The target is a glutaredoxin family protein from Enterococcaceae.

Target sequence: MSKDSKVIVFSKAGCGQCFGAKMFLKQHNIPFEEIDIEASDENRKNFDQYGFDSLPVIVSPVIEPFSGFRPSNLQEIKEGMIS

Starting nanobody, numbered sequentially along the chain like the target: QVQLQESGGGLVQAGGSLRLSCAASGSISRIKEFGWYRQAPGKEREFVAGISYYGRTGYADSVKGRFTISRDNAKNTVYLQMNSLKPEDTAVYYCAVEALLAGGSESDYDGYDFYWGQGTQVTVSS

The structures and binding effects described here, however plausible, are computed predictions rather than measurements.

## Step 1: E33K+F114L

When E33K+F114L is applied, binding should weaken sharply. In the starting binder, Glu33 in CDR1 hydrogen-bonds to the backbone of target Gly14, while Phe114 in CDR3 lies against the target's helical residues Phe19, Lys22, Met23 and Lys26. The variant has no reliable docked position. Either the charge reversal or the loss of the ring could be responsible, and neither edit is kept.

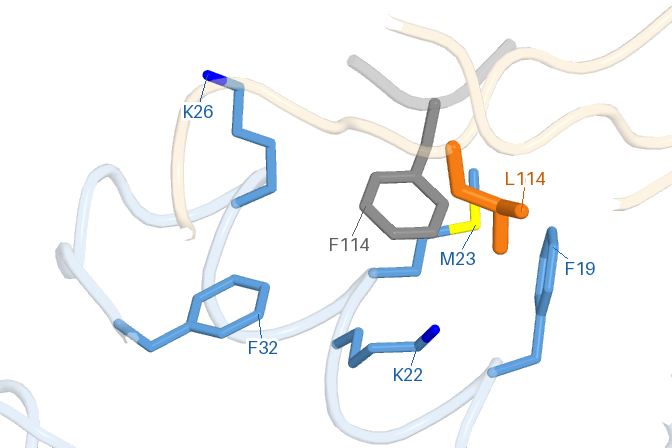
F114L, overlaid on the earlier pose near target Phe19, Lys22, Met23 and Lys26, with the old side chain gray, the new one orange and target residues blue. Throughout, dashed lines are the polar contacts of just the one model drawn; the text goes by what most predictions agree on, which may be fewer bonds.

## Step 2: G58Q+Y109W

Given G58Q+Y109W, predicted binding drops steeply. Binder Gly58 in CDR2 only grazes target Gly14. Tyr109 in CDR3 rests along target Lys26, Asn29, Ile30 and Pro31, hydrogen-bonding to Lys26 and Asn29. Both replacements add bulk, so crowding is possible, but no dependable complex emerges to show where. The starting design remains the current lead.

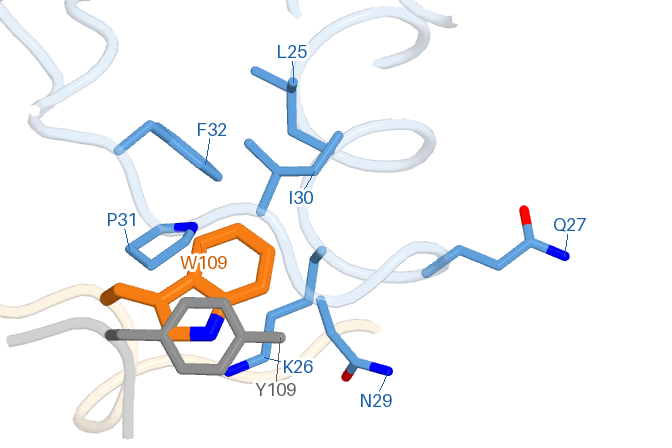
Y109W, overlaid on the earlier pose beside target Lys26, Asn29, Ile30 and Pro31.

## Step 3: R56H+F114I

In silico, the R56H+F114I variant's affinity falls far below that of the current lead. Binder Arg56 in CDR2 forms salt bridges with target Asp36 and Glu38, which a shorter, mostly neutral histidine would struggle to maintain. Isoleucine at 114 also gives up the flat aromatic face. The variant cannot be placed with confidence, and both edits are dropped.

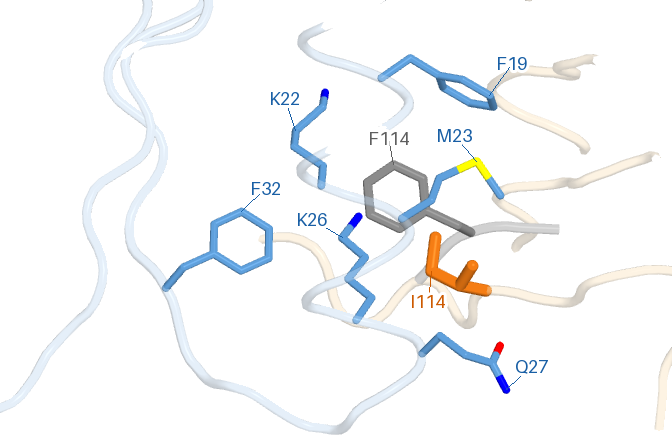
F114I, with target Phe19, Lys22, Met23 and Lys26.

## Step 4: E33P+D113N

The E33P+D113N variant is predicted to bind much worse and is set aside. Proline cannot reproduce the hydrogen bond from binder Glu33 to target Gly14, and it constrains the backbone. Asparagine removes the negative charge from CDR3 Asp113, which lies against target Lys26. Either could explain why the docking becomes uncertain.

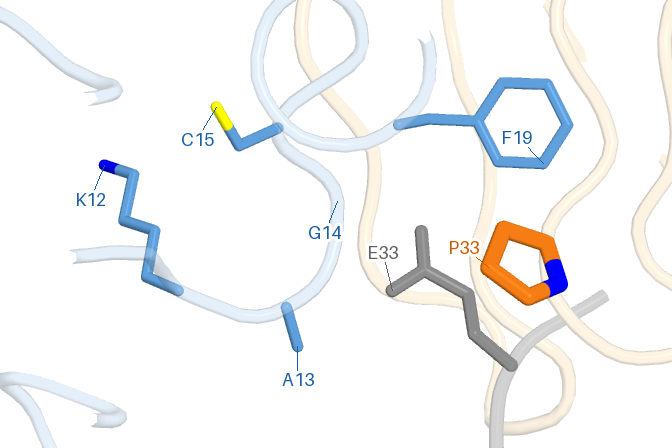
E33P, with target Ala13, Gly14, Cys15 and Phe19.

## Step 5: T57L

Should T57L be adopted, the target is expected to be held about equally tightly. Binder Thr57 in CDR2 has no persistent contact, and leucine merely brushes target Gly14. Elsewhere, binder Glu33 and Glu98 gain packing on target Phe19, and Tyr109 trades packing on target Asn29 for Phe32, while Arg56 loses its packing on target Glu38. These shifts seem to cancel, and Thr57 stays.

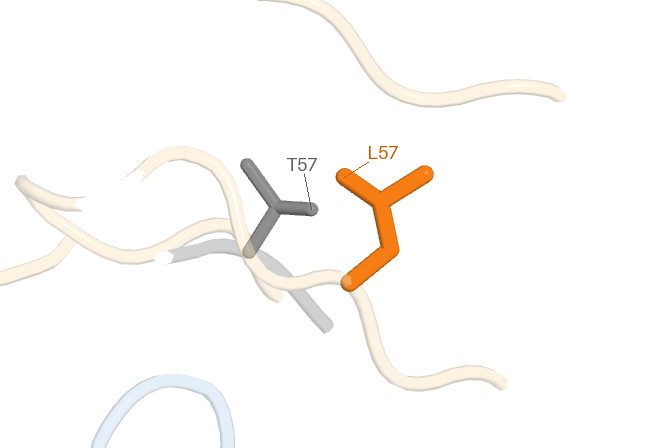
T57L, with no target residue near enough to be drawn.

## Step 6: T57A+Y109Q

With T57A+Y109Q applied, binding should strengthen, and this variant becomes the current lead. Binder Ala57, like the threonine, makes no lasting contact. Gln109 retains the backbone hydrogen bond to target Lys26 and packs on target Phe32, but gives up the tyrosine's other contacts from Lys26 to Pro31. That exchange does not obviously explain the gain, and neither edit can be credited alone.

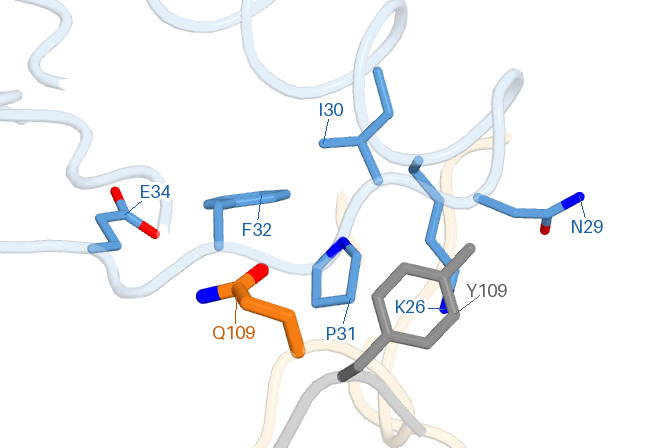
Y109Q, with target Lys26, Asn29, Ile30, Pro31, Phe32 and Glu34.

## Step 7: Y112N

Modelled binding, given Y112N, drops heavily, so the tyrosine stays. In the current lead, CDR3 Tyr112 hydrogen-bonds to target Lys26 through its backbone. Asparagine could in principle do the same, so that contact does not explain the loss of a reliable pose. Perhaps the ring helps hold CDR3 in shape.

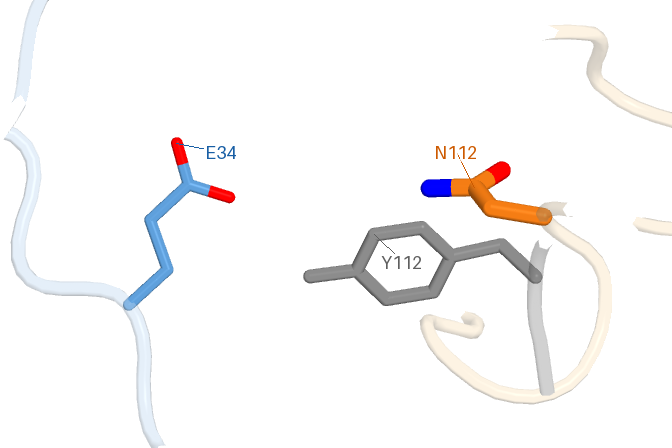
Y112N, with target Glu34.

## Step 8: E33P+Q109Y

The computed affinity of E33P+Q109Y declines sharply relative to the current lead, and both edits are discarded. The variant replaces binder Gln109, which sits against target Phe32, and again removes the Glu33 side chain that bonds to target Gly14. No convincing complex results. Since the starting design accommodates Tyr109, proline is the likelier cause.

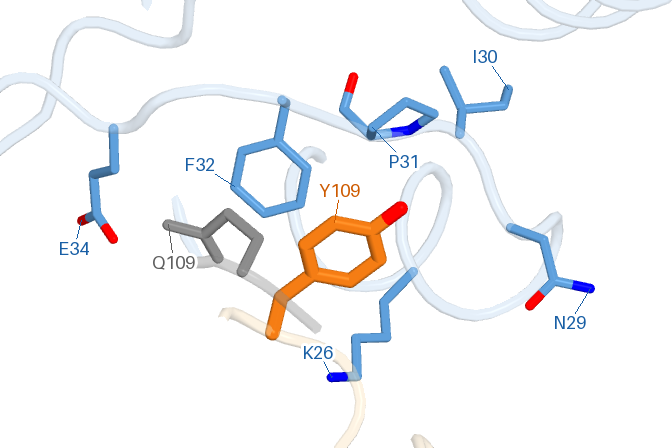
Q109Y, with target Lys26, Asn29, Ile30, Pro31 and Phe32.

## Step 9: Y112A+F114Y

The Y112A+F114Y variant is modelled as a far poorer binder and is not carried forward. Alanine strips the ring from binder position 112, whose backbone bonds to target Lys26. Tyrosine at 114 adds a polar hydroxyl near target Phe19 and Met23. The docking is unreliable, but step 7 suggests that losing Tyr112 could suffice, so this says little about Tyr114.

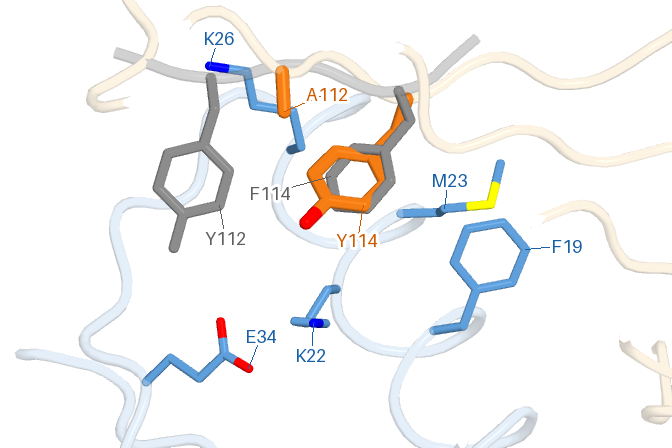
Y112A+F114Y, with target Phe19, Lys22, Met23, Lys26 and Glu34.

## Step 10: K32Y

Should K32Y be adopted, the predicted hold on the target is far weaker. Binder Lys32 in CDR1 forms a salt bridge with Glu34 on a target strand, although it also sits near the like charge of target Lys22. Tyrosine removes both interactions, and the complex loses its defined pose. The salt bridge appears to be worth more than the repulsion costs, and Lys32 is retained.

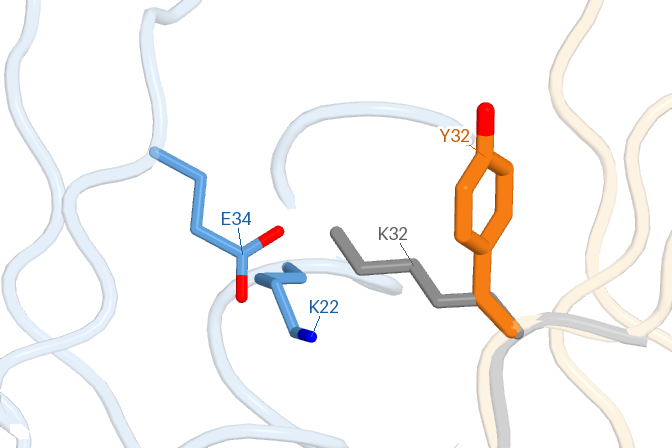
K32Y, overlaid on the earlier pose beside target Lys22 and Glu34.

## Step 11: K32Y+Q109Y

When K32Y+Q109Y is applied, binding should again weaken greatly. The binder loses Lys32's salt bridge to target Glu34, and restoring tyrosine at 109, next to target Phe32, does not recover a trustworthy pose. K32Y alone is enough for a loss of this kind. The current lead is unchanged.

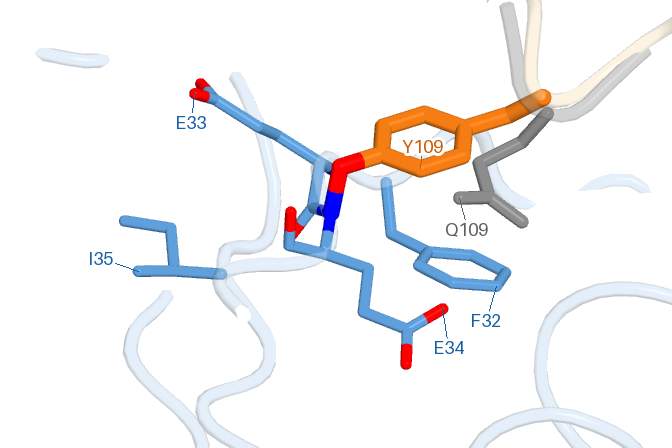
Q109Y, with target Phe32, Glu33, Glu34 and Ile35.

## Step 12: G50V

Given G50V, predicted binding rises markedly, and the variant takes over as the current lead. Binder Gly50 in CDR2 makes only glancing contact with target Gly14, whereas valine packs against both Gly14 and Phe19. Framework Tyr37 also gains contact with target Met23, and Arg56 with target Ala13. The compact hydrophobic side chain probably fills a gap beside the Phe19 ring, helping the surrounding surfaces fit together.

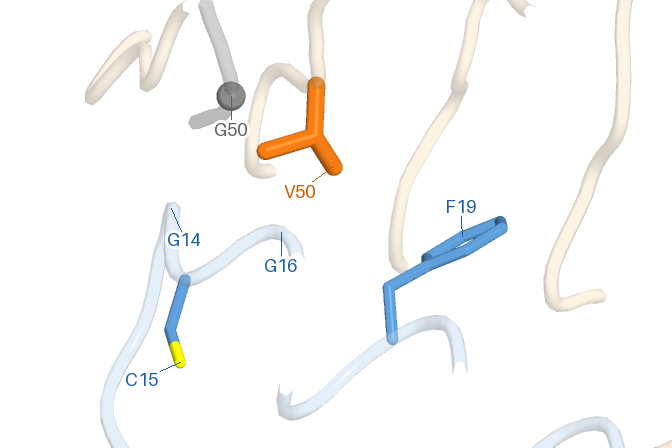
G50V, with target Gly14, Cys15, Gly16 and Phe19.

## Step 13: E33V+A96M

In silico, the affinity of E33V+A96M is far below the current lead's. Binder Glu33 now both bonds to target Gly14 and packs on target Phe19, which CDR3 Ala96 also touches. Valine cannot make that side-chain hydrogen bond, and methionine may be too long for the space that alanine occupies. With no credible pose to separate the two effects, both edits are left behind.

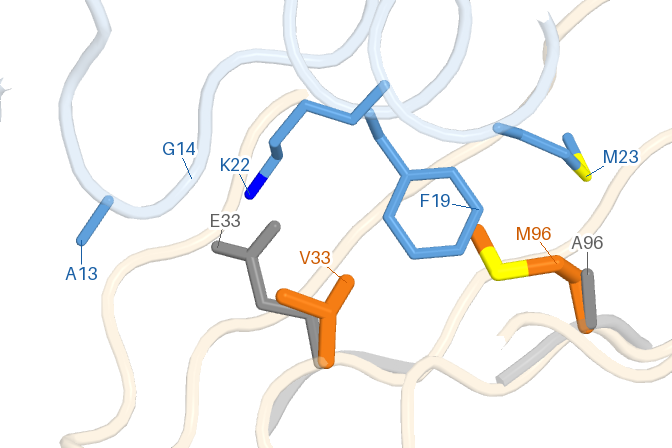
E33V+A96M, overlaid on the earlier pose near target Gly14, Phe19, Lys22 and Met23.

## Step 14: G35V+F114L

The G35V+F114L variant is expected to bind far less well and is dropped. Binder Gly35 in CDR1 just reaches target Phe19, and there may be no room for valine. Leucine meanwhile replaces the Phe114 ring that spans four target helix residues. The docking is unresolved, so the loss cannot be assigned to either edit.

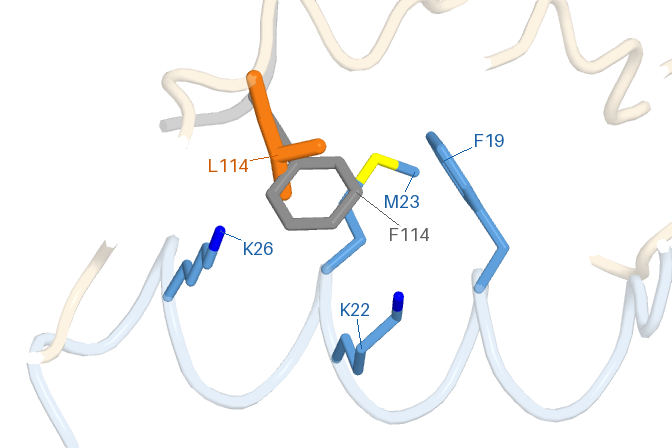
F114L, with target Phe19, Lys22, Met23 and Lys26.

## Step 15: I31V

With I31V adopted, the target should be held about as tightly as before. Neither isoleucine nor valine at this CDR1 position makes sustained contact with the target, which probably explains why removing one methyl group matters so little. The current lead keeps Ile31.

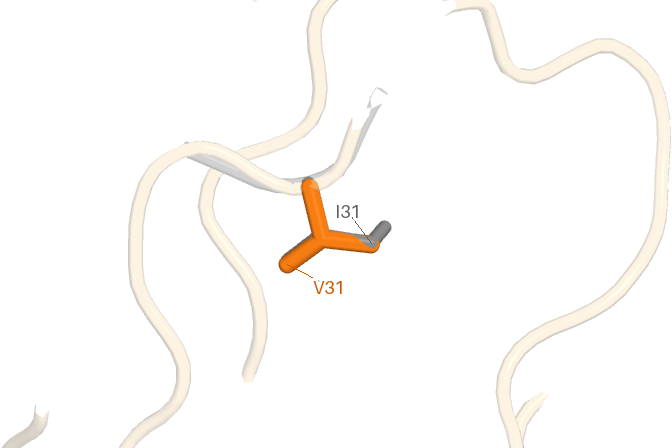
I31V, with no target residue within drawing range.

## Step 16: F114G

When F114G is applied, binding should weaken drastically, so Phe114 stays. Glycine removes the entire binder side chain that covers target Phe19, Lys22, Met23 and Lys26, and no well-defined complex remains. This edit tests the position on its own. The ring likely anchors the binder by burying the target's two hydrophobic residues and the aliphatic stems of its two lysines.

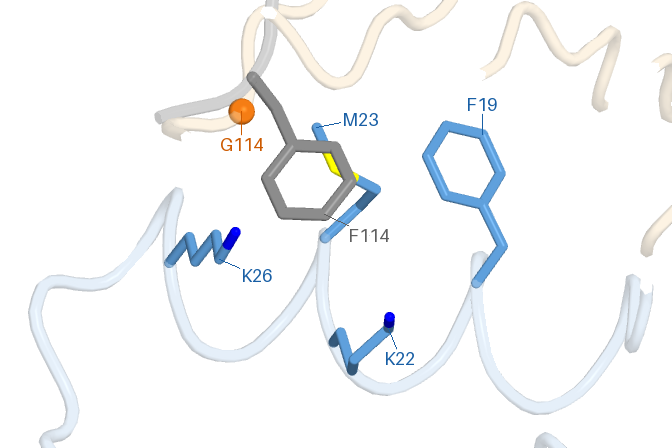
F114G, with target Phe19, Lys22, Met23 and Lys26.

## Step 17: Q109Y

Predicted binding, given Q109Y, stays roughly level, and Gln109 is retained. In the current lead this glutamine hydrogen-bonds to target Glu34. Tyrosine gives up that bond but adds packing on target Lys26, Ile30 and Pro31, and both residues keep the Phe32 contact and the backbone bond to Lys26. This looks like an even trade. It points toward E33P as the problem in step 8 and cautions against crediting glutamine alone in step 6, although Val50 is present only here.

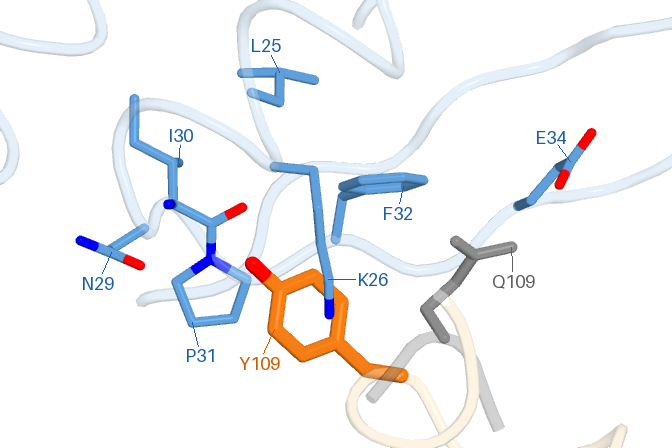
Q109Y, with target Lys26, Ile30, Pro31, Phe32 and Glu34.

## The final design and the target's preferences

The best design is the step 12 variant, carrying G50V+T57A+Y109Q. It has a confidently modelled interface and is predicted to bind far better than the starting nanobody.

Final sequence: QVQLQESGGGLVQAGGSLRLSCAASGSISRIKEFGWYRQAPGKEREFVAVISYYGRAGYADSVKGRFTISRDNAKNTVYLQMNSLKPEDTAVYYCAVEALLAGGSESDQDGYDFYWGQGTQVTVSS

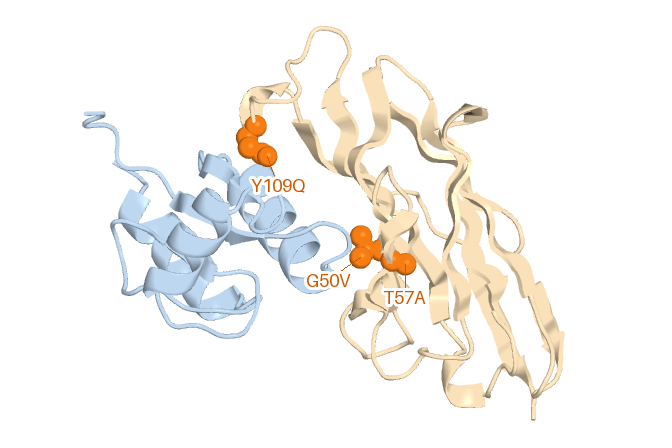
The whole final complex, with the target pale blue, the binder pale orange and the side chains that differ from the start as orange spheres.

The predictions favor close hydrophobic packing around the target's Phe19 and Met23. Binder Phe114 supplies a broad aromatic face, accompanied by framework Tyr37 and Trp116 and the small Ala96. A compact hydrophobic residue at binder position 50, bridging target Gly14 and Phe19, gives the clearest single improvement.

Around that core, the favored design pairs charges: binder Lys32 with target Glu34, Arg56 with target Glu38, Glu98 with target Lys22, and Asp110 with target Lys26. Of these, only Lys32 is tested alone. Binder Glu33 bonds to the target's Gly14 backbone, while the binder backbone at 109 and 112 engages target Lys26. Position 109 accepts glutamine or tyrosine, and positions 31 and 57 tolerate the substitutions tried.

The predictions argue most directly against removing Lys32's charge or the rings of Tyr112 and Phe114. They also discourage replacing Glu33 or Arg56, or adding bulk at binder positions 35, 58 and 96, though that evidence comes only from paired edits.